Researcher: The target is a rhodanese-related sulfurtransferase from Rhodobacterales.

Target sequence: MKRLLLALAAAVQVVAPAARAGDVVTLAPAAQDLERGEALVVDIREPSEWRETGVLPNAVLVPFRDADSFLAQVGPRLKPGQPIALICRSGRRSAAAAAAIAGRSEHPVVNVAGGMVRLMHEGYRPAPCPVC

Starting binder: MTAREEAREMFGRLFGRFYGSDEKKLFSIEGYKQFYKNLKAGEAFARRKGASDEEIEELENLYDKWYDEARRRRQRRQ

The predicted pose of the binder on its target:
């Protein structure tokens, strides 16, 4: 009984996929978790979308063009081992961007399911875009 | 019609009814909130018709692409 329970607890911790390089974890965190968490949150939408809705105030604002240019812009802002959390409007663009960078980075990659539209539906009010 | 075809028609109606009447919503928080509601309504309809999870994902992606194209057309007119 005790040995089985300890083994299950250890197995659960080992299976936490956010720690694996090369893999994408799709999660649906609340806005507070994105603001308080350790991931570098990157809003990959176009600048016109930032102006229209606002942004997460802690987000790095970098439109996704391609994996190489994206990693060049975001890399200097990453701490060792820090997860990259990608957010877009609905999750479609961020899923594609996550797949494009997953094999090219030592950082865990998180795709934020449902994007900004889910956060706003859940009651989040984005902050004004600071560079718009 | 197949479940997928019926679901695609429903997503099209949801899109056209909301954004076809007022394109300014393409550029607003109100439009983002309705985007989510429409995705969930279309998903629920598709599940009732028996569409698979993969078919629903494809249709939600298609809806997102319609929104992107509508935004591009609107921006070119400005």
């Amino acid at each position: 009984m005790k040995r089985l329970l300890l083994a299950l607890a250890a197995a659960v911790q080992v299976v936490a996929p956010a720690a694996r390089a090369g893999d994408v974890v799709t999660l649906a965190p609340a806005a507070q978790d994105l603001e308080r968490g350790e991931a570098l949150v990157v809003d990959i939408r176009e600048p016109s979308e930032w102006r229209e809705t606002g942004v997460l105030p802690n987000a790095v604002l970098v439109p996704f063009r391609d994996a190489d240019s994206f990693l060049a812009q975001v890399g200097p802002r990453l701490k060792p081992g820090q997860p990259i959390a990608l957010i877009c409007r609905s999750g479609r663009r961020s899923a594609a961007a996550a797949a494009a960078i997953a094999g090219r980075s030592e950082h865990p990659v998180v795709n934020v399911a449902g994007g900004m539209v889910r956060l706003m539906h859940e009651g989040y009010r984005p902050a004004p875009c600071p560079v718009c | 019609m197949t479940a997928r075809e019926e679901a695609r028609e429903m997503f099209g109606r949801l899109f056209g009814r909301f954004y076809g009447s007022d394109e300014k919503k393409l550029f607003s928080i109100e439009g983002y909130k309705q985007f989510y509601k429409n995705l969930k309504a279309g998903e629920a309809f598709a599940r009732r018709k028996g569409a698979s999870d993969e078919e629903i994902e494809e249709l939600e992606n298609l809806y997102d692409k319609w929104y992107d194209e509508a935004r591009r057309r609107r921006q070119r007119r400005q």

Modeller: All structures and binding effects here are computed, not measured.

Researcher: The first design combines p.Phe35Lys and p.Lys65Glu. Binder Phe35, in helix 2, rests against target Arg89, Ser90 and Val117; binder Lys65, in helix 3, touches target Arg92. What is the predicted consequence for binding?

Modeller: Decline, and a large one, with no reliable pose. A lysine beside target Arg89 may be repelled, but the two mutations are not separated here.

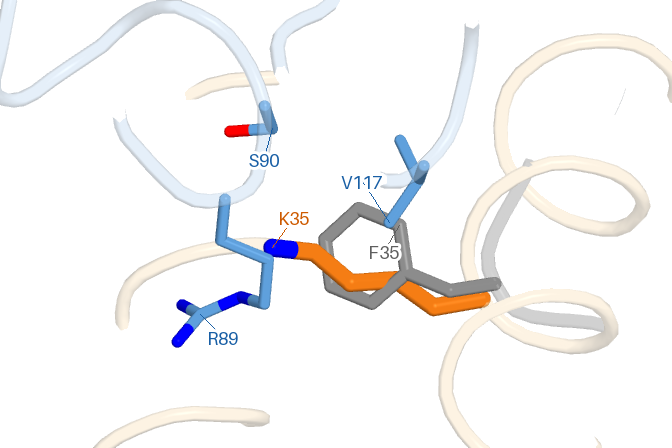
Binder p.Phe35Lys is overlaid on the earlier pose near target Arg89, Ser90 and Val117, with the old side chain gray, the new one orange and target residues blue. Dashes in these pictures mark polar contacts in a single prediction; the discussion ignores those that don't recur across predictions.

Researcher: Binder Tyr32, in helix 2, hydrogen-bonds to target Arg45 and Glu49 and contacts Thr53, Arg89, Met116, Val117 and Met120. Binder Asp68, in helix 3, forms salt bridges with target Arg89 and Arg92. Do p.Tyr32Phe and p.Asp68Glu together make the association less stable?

Modeller: Yes, far less stable in the prediction, with no dependable placement. Phenylalanine lacks the hydrogen-bonding hydroxyl and glutamate moves the charge outward; either could be responsible.

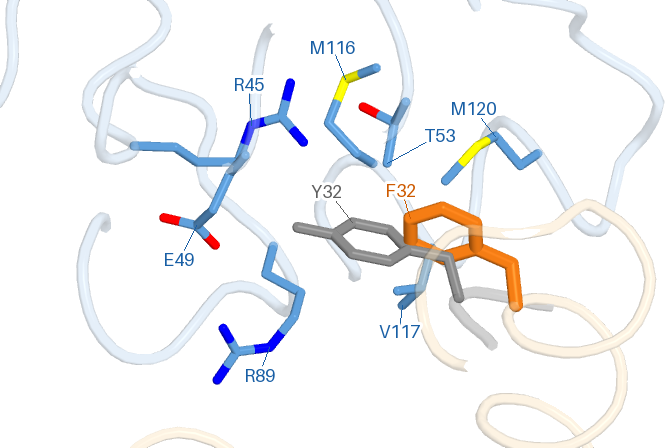
Binder p.Tyr32Phe is overlaid on the earlier pose near target Arg45, Glu49 and Met120.

Researcher: Binder Asp64, in helix 3, pairs with target Arg89 and Arg92 and hydrogen-bonds to Ser90 and through a backbone contact to Arg89. Binder Lys65 touches target Arg92. Up, down or flat: binding after p.Asp64Trp with p.Lys65Gln?

Modeller: Sharply down, as predicted, and the pose is uncertain. A bulky, neutral tryptophan probably cannot replace that polar network, though the glutamine may contribute.

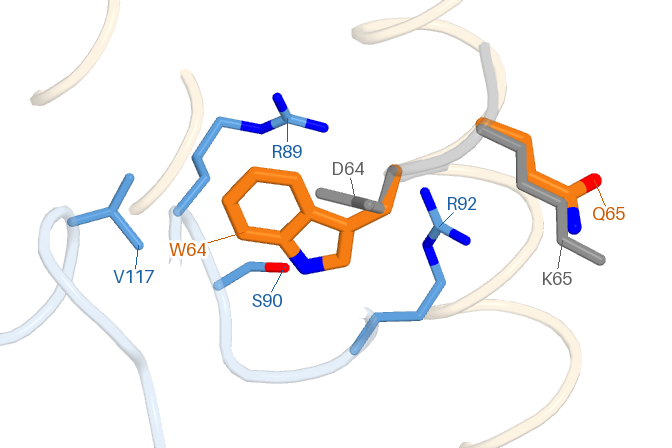
Binder p.Asp64Trp and p.Lys65Gln are overlaid on the earlier pose near target Arg89, Ser90 and Arg92.

Researcher: Binder Ile29, in helix 2, leans on target Thr53. Claim: p.Ile29Val and the best design so far, still the starting one, bind about equally. True or false?

Modeller: True, as modelled. Valine still reaches target Thr53, so the extra carbon seems dispensable. The mutation is not kept.

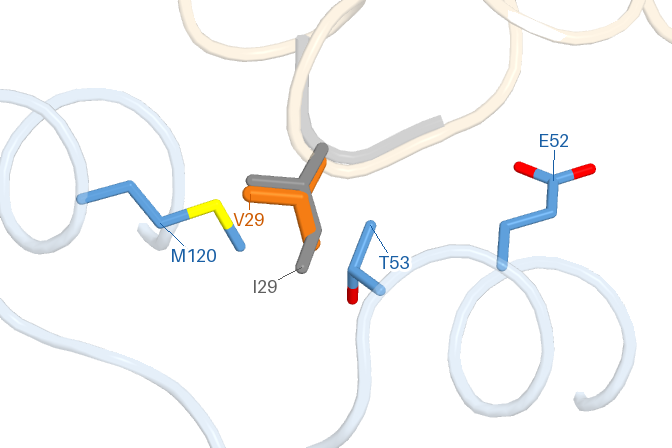
Binder p.Ile29Val is shown with target Glu52, Thr53 and Met120.

Researcher: How does p.Asp64Glu fare, at the binder position that engages target Arg89, Ser90 and Arg92?

Modeller: Far worse in the prediction, with no trustworthy pose. The charge is unchanged, which suggests that this network needs aspartate's shorter reach.

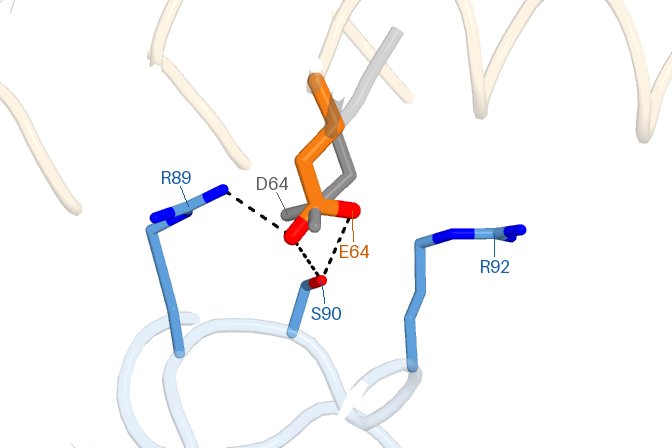
Binder p.Asp64Glu is shown with target Arg89, Ser90 and Arg92.

Researcher: Binder Tyr32 spans the target surface from Arg45 and Glu49 to Met120. True or false: with p.Tyr32Ala, the binder no longer binds as well.

Modeller: True, predicted binding is much weaker and no clear pose emerges. Alanine offers neither ring nor hydroxyl, presumably removing a central anchor.

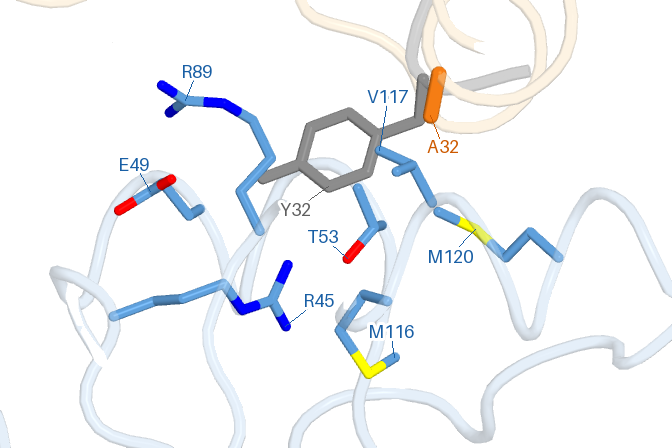
Binder p.Tyr32Ala is overlaid on the earlier pose near target Arg45, Glu49, Val117 and Met120.

Researcher: Binder Asp68 pairs with target Arg89 and Arg92. What verdict describes the effect of p.Asp68Leu?

Modeller: Decline. The predicted loss is large and the placement unreliable. Leucine cannot form salt bridges, likely leaving those arginines short of a partner.

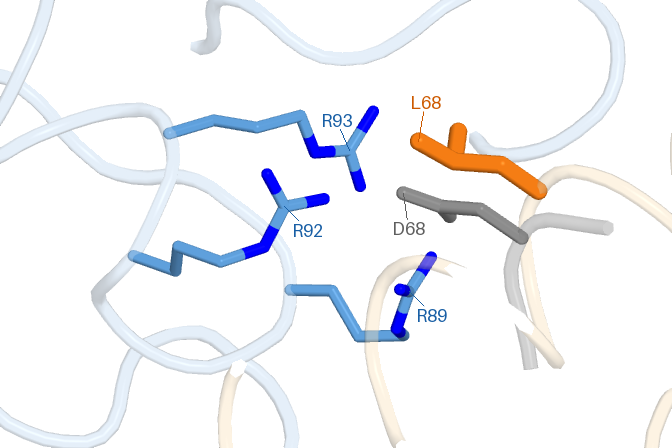
Binder p.Asp68Leu is overlaid on the earlier pose near target Arg89, Arg92 and Arg93.

Researcher: Next, p.Asp64Glu, beside target Arg89 and Arg92, joins p.Arg71Gly. Binder Arg71, in helix 3, hydrogen-bonds to target Ser48, touches Glu49 and pairs with Glu52, but lies near positive Arg89. Is the association less stable?

Modeller: Yes, much less in the model, without a credible pose. Glycine can loosen a helix, but p.Asp64Glu already does badly alone, so this says little about binder Arg71.

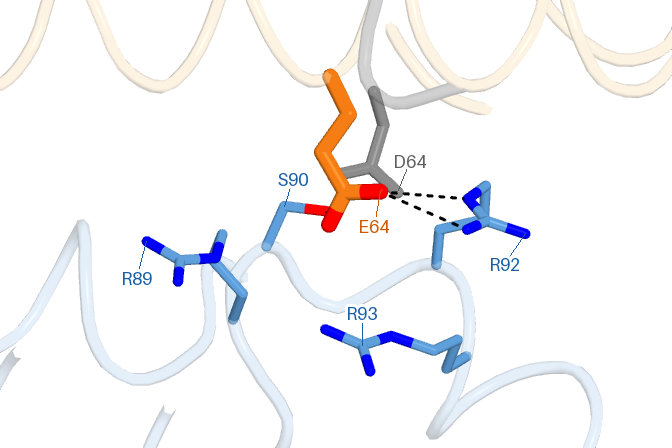
Binder p.Asp64Glu is shown with target Arg89, Ser90, Arg92 and Arg93.

Researcher: Binder Phe27, in a loop, touches target Glu52. Binder Tyr36, in helix 2, lies against target Val117, Arg118 and His121. Up, down or flat after p.Phe27Arg with p.Tyr36Phe?

Modeller: Predicted binding goes far down, and the pose is unresolved. The new charge or the missing hydroxyl could matter; the earlier contacts do not say which.

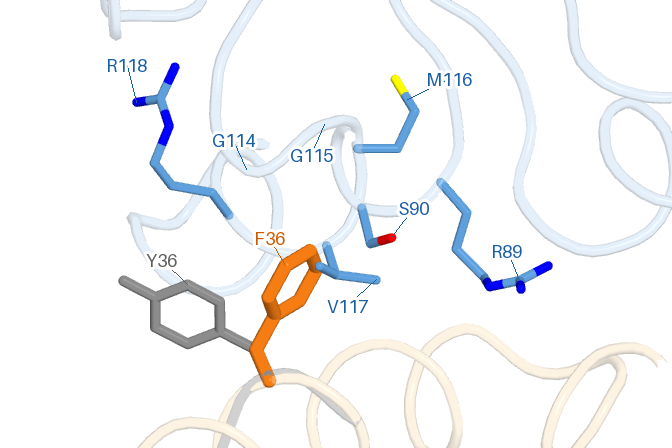
Binder p.Tyr36Phe is overlaid on the earlier pose near target Met116, Val117 and Arg118.

Researcher: Binder Phe27 meets target Glu52, while binder Lys33, in helix 2, just grazes target Met120. Claim: p.Phe27Leu with p.Lys33Arg binds about as well as the best design so far. True or false?

Modeller: False, it is predicted to bind worse. Both new residues keep those contacts, but binder Ile29 leaves target Thr53. Binder Arg71 trades its salt bridge to target Glu52 for one to Glu49 and nears Arg93, while binder Asp68 nears target Glu49. These like-charge approaches may hurt, but neither mutation can be singled out.

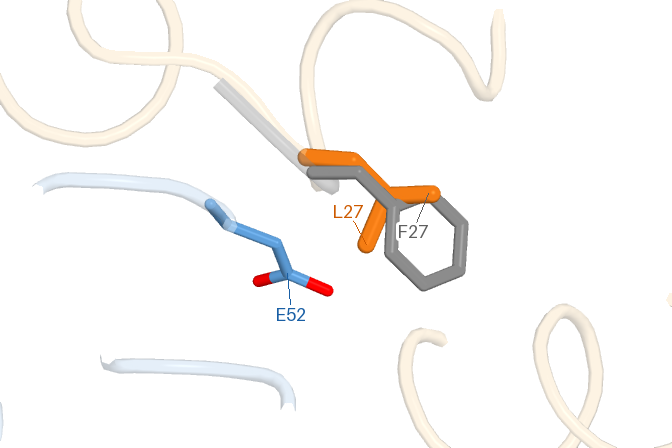
Binder p.Phe27Leu is shown with target Glu52.

Researcher: Binder Lys65 sits against target Arg92. How does p.Lys65Glu fare alone?

Modeller: Better, by the prediction, making it the best design so far. Glutamate still touches target Arg92, and removing a positive charge there probably eases repulsion. Binder Tyr32 shifts its hydrogen bonding from target Arg45 and Glu49 to Glu52, and binder Lys37 reaches target His121. This also points to p.Phe35Lys as the first design's problem.

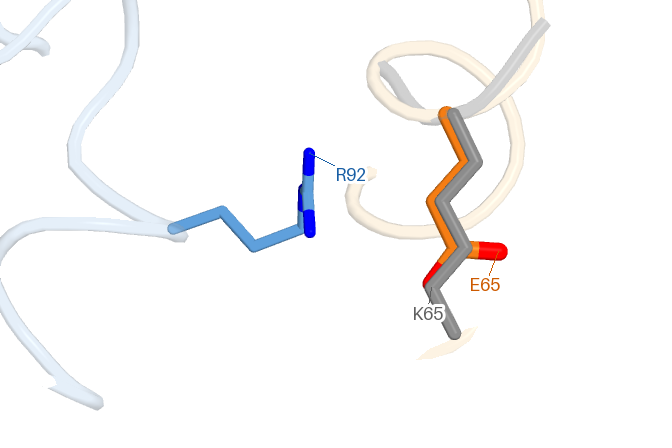
Binder p.Lys65Glu is shown with target Arg92.

Researcher: In that design, binder Ile29 touches target Thr53 and binder Glu65 touches target Arg92. True or false: with p.Ile29Ser and p.Glu65Ala, the binder no longer binds as well.

Modeller: False, predicted binding improves, and both mutations carry forward. Binder Ser29 makes a backbone-to-backbone hydrogen bond with target Glu52, while binder Ala65 hardly reaches target Arg92. Binder Tyr32 returns from target Glu52 to Arg45 and Glu49; binder Phe27 leaves target Glu52 and binder Phe35 leaves target Ser90. A smaller residue 29 may let the backbones approach, though the credit cannot be divided. Position 65 apparently needs no negative charge.

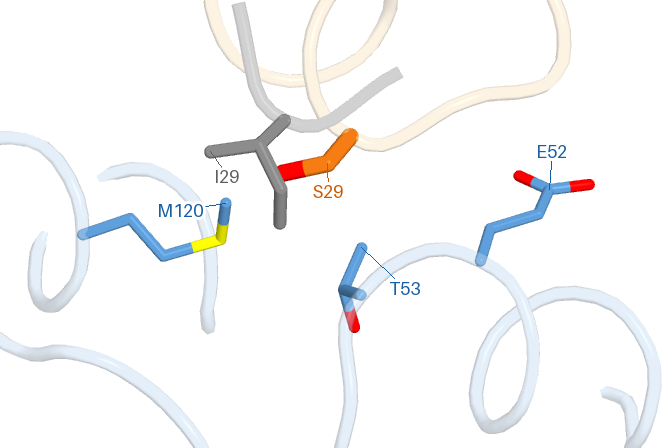
Binder p.Ile29Ser is shown with target Glu52, Thr53 and Met120.

Researcher: Binder Lys33 now rests on target Met120. What follows from p.Lys33Arg?

Modeller: Decline, a steep one in the model. Arginine keeps that contact and binder Tyr32 and Phe35 gain packing, but binder Asp68 loses a salt bridge with target Arg93. That distant loss may contribute; the local contacts offer no explanation.

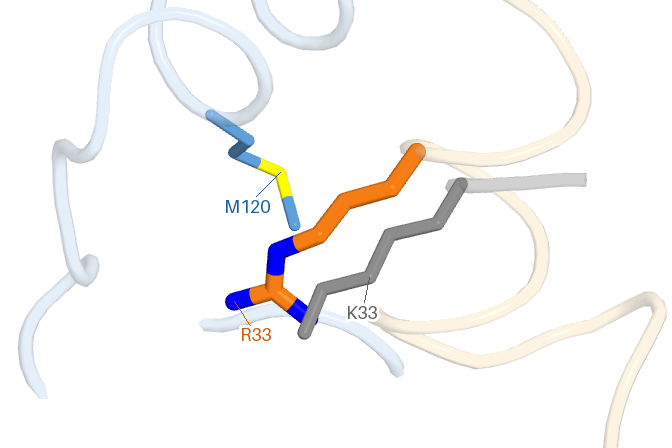
Binder p.Lys33Arg is shown with target Met120.

Researcher: In the best design so far, binder Asp68 pairs with target Arg89, Arg92 and Arg93, near negative Glu49. Does p.Asp68Glu make the association less stable?

Modeller: Yes, predicted stability falls greatly and no convincing pose remains. Together with the leucine result, this suggests that both charge and length matter.

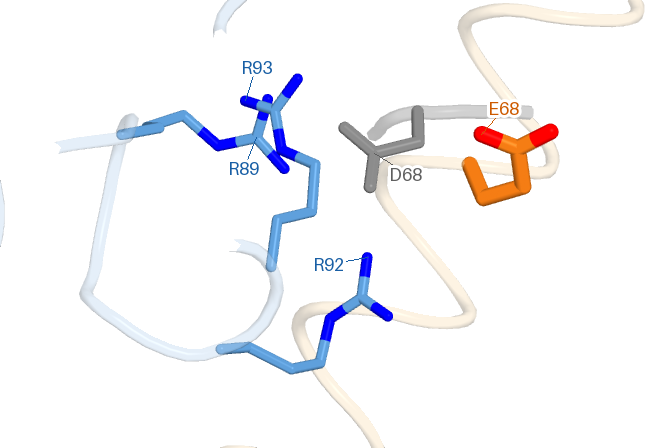
Binder p.Asp68Glu is overlaid on the earlier pose near target Arg89, Arg92 and Arg93.

Researcher: Binder Phe35 lies against target Arg89. Up, down or flat after p.Phe35Ile?

Modeller: Far down, as computed. Isoleucine touches target Val117 instead, binder Lys33 leaves target Met120, and binder Asp68 loses target Arg93. A flat aromatic ring probably suits the arginine better than a branched or positive side chain.

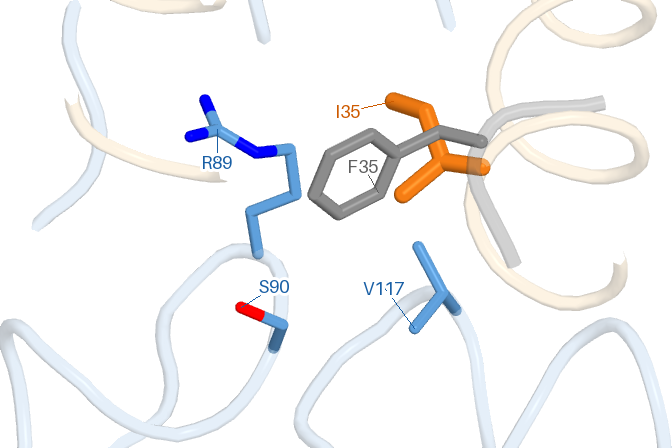
Binder p.Phe35Ile is shown with target Arg89, Ser90 and Val117.

Researcher: Binder Lys40, in helix 2, has no lasting target contact. Claim: p.Lys40Ile leaves binding about equal. True or false?

Modeller: False, predicted binding is far worse. Isoleucine reaches target His121, but target Glu52 loses its hydrogen bond with binder Ser29 and its salt bridge with binder Arg74. The new contact may tilt the binder away from Glu52.

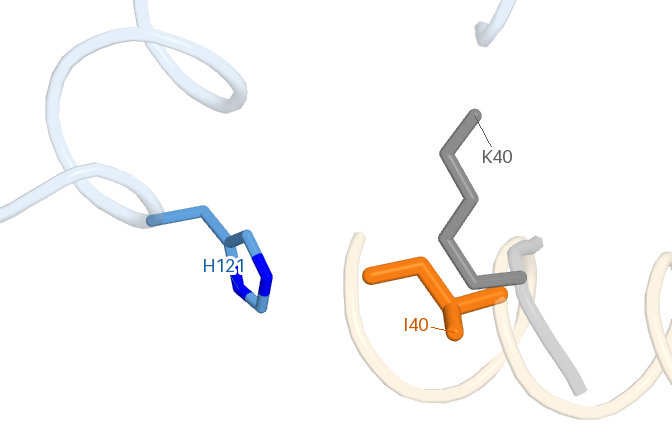
Binder p.Lys40Ile is shown with target His121.

Researcher: Binder Ser28, in the loop, only brushes target Glu52. How does p.Ser28Thr fare?

Modeller: Far worse in the prediction. Threonine also just brushes target Glu52. Binder Phe35 gains packing, but binder Arg74 loses its salt bridge to target Glu52, and binder Asp68 its packing on target Arg93. The added methyl may disturb the loop, though the contacts hardly explain so large a drop.

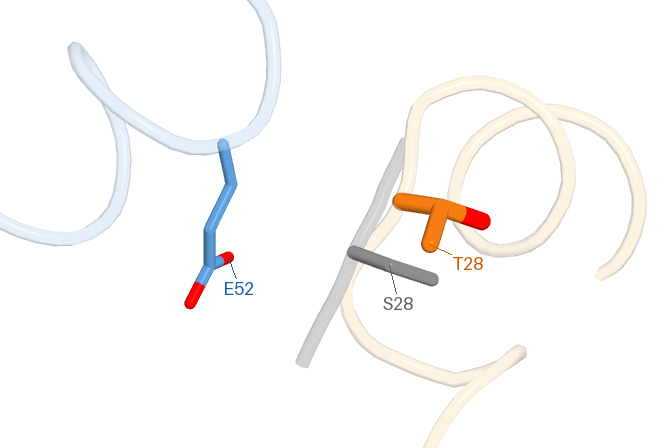
Binder p.Ser28Thr is shown with target Glu52.

Researcher: Which design is best overall?

Modeller: The one carrying p.Ile29Ser and p.Lys65Ala relative to the start. It is predicted to bind far better than the starting binder, with a confidently modelled interface.

Its sequence: MTAREEAREMFGRLFGRFYGSDEKKLFSSEGYKQFYKNLKAGEAFARRKGASDEEIEELENLYDAWYDEARRRRQRRQ

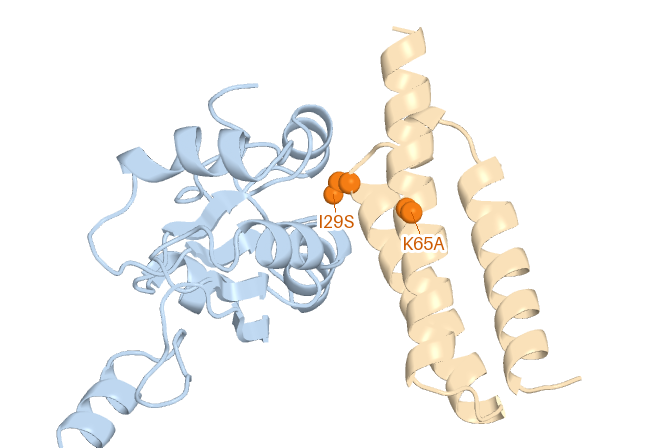
The final complex shows the target in pale blue, the binder in pale orange and the side chains that differ from the start as orange spheres.

Researcher: What does this target want from a binder?

Modeller: The predictions favor short acidic side chains, binder Asp64 and Asp68, facing the target's cluster of Arg89, Arg92 and Arg93, with no positive charge at binder position 65. They favor aromatic binder residues alongside: Tyr32 reaching target Arg45, Glu49 and Met120, and Phe35 against target Arg89. Binder Tyr36 covers target Val117, Arg118 and His121, though it is never changed alone. Target Glu52 is met by the backbone of binder Ser29 and by binder Arg71 and Arg74.

The predictions argue against lengthening or neutralizing either aspartate and against removing the rings at binder positions 32 and 35. They also favor keeping binder Ser28, Lys33 and Lys40, where substitutions at the edge coincide with lost salt bridges elsewhere.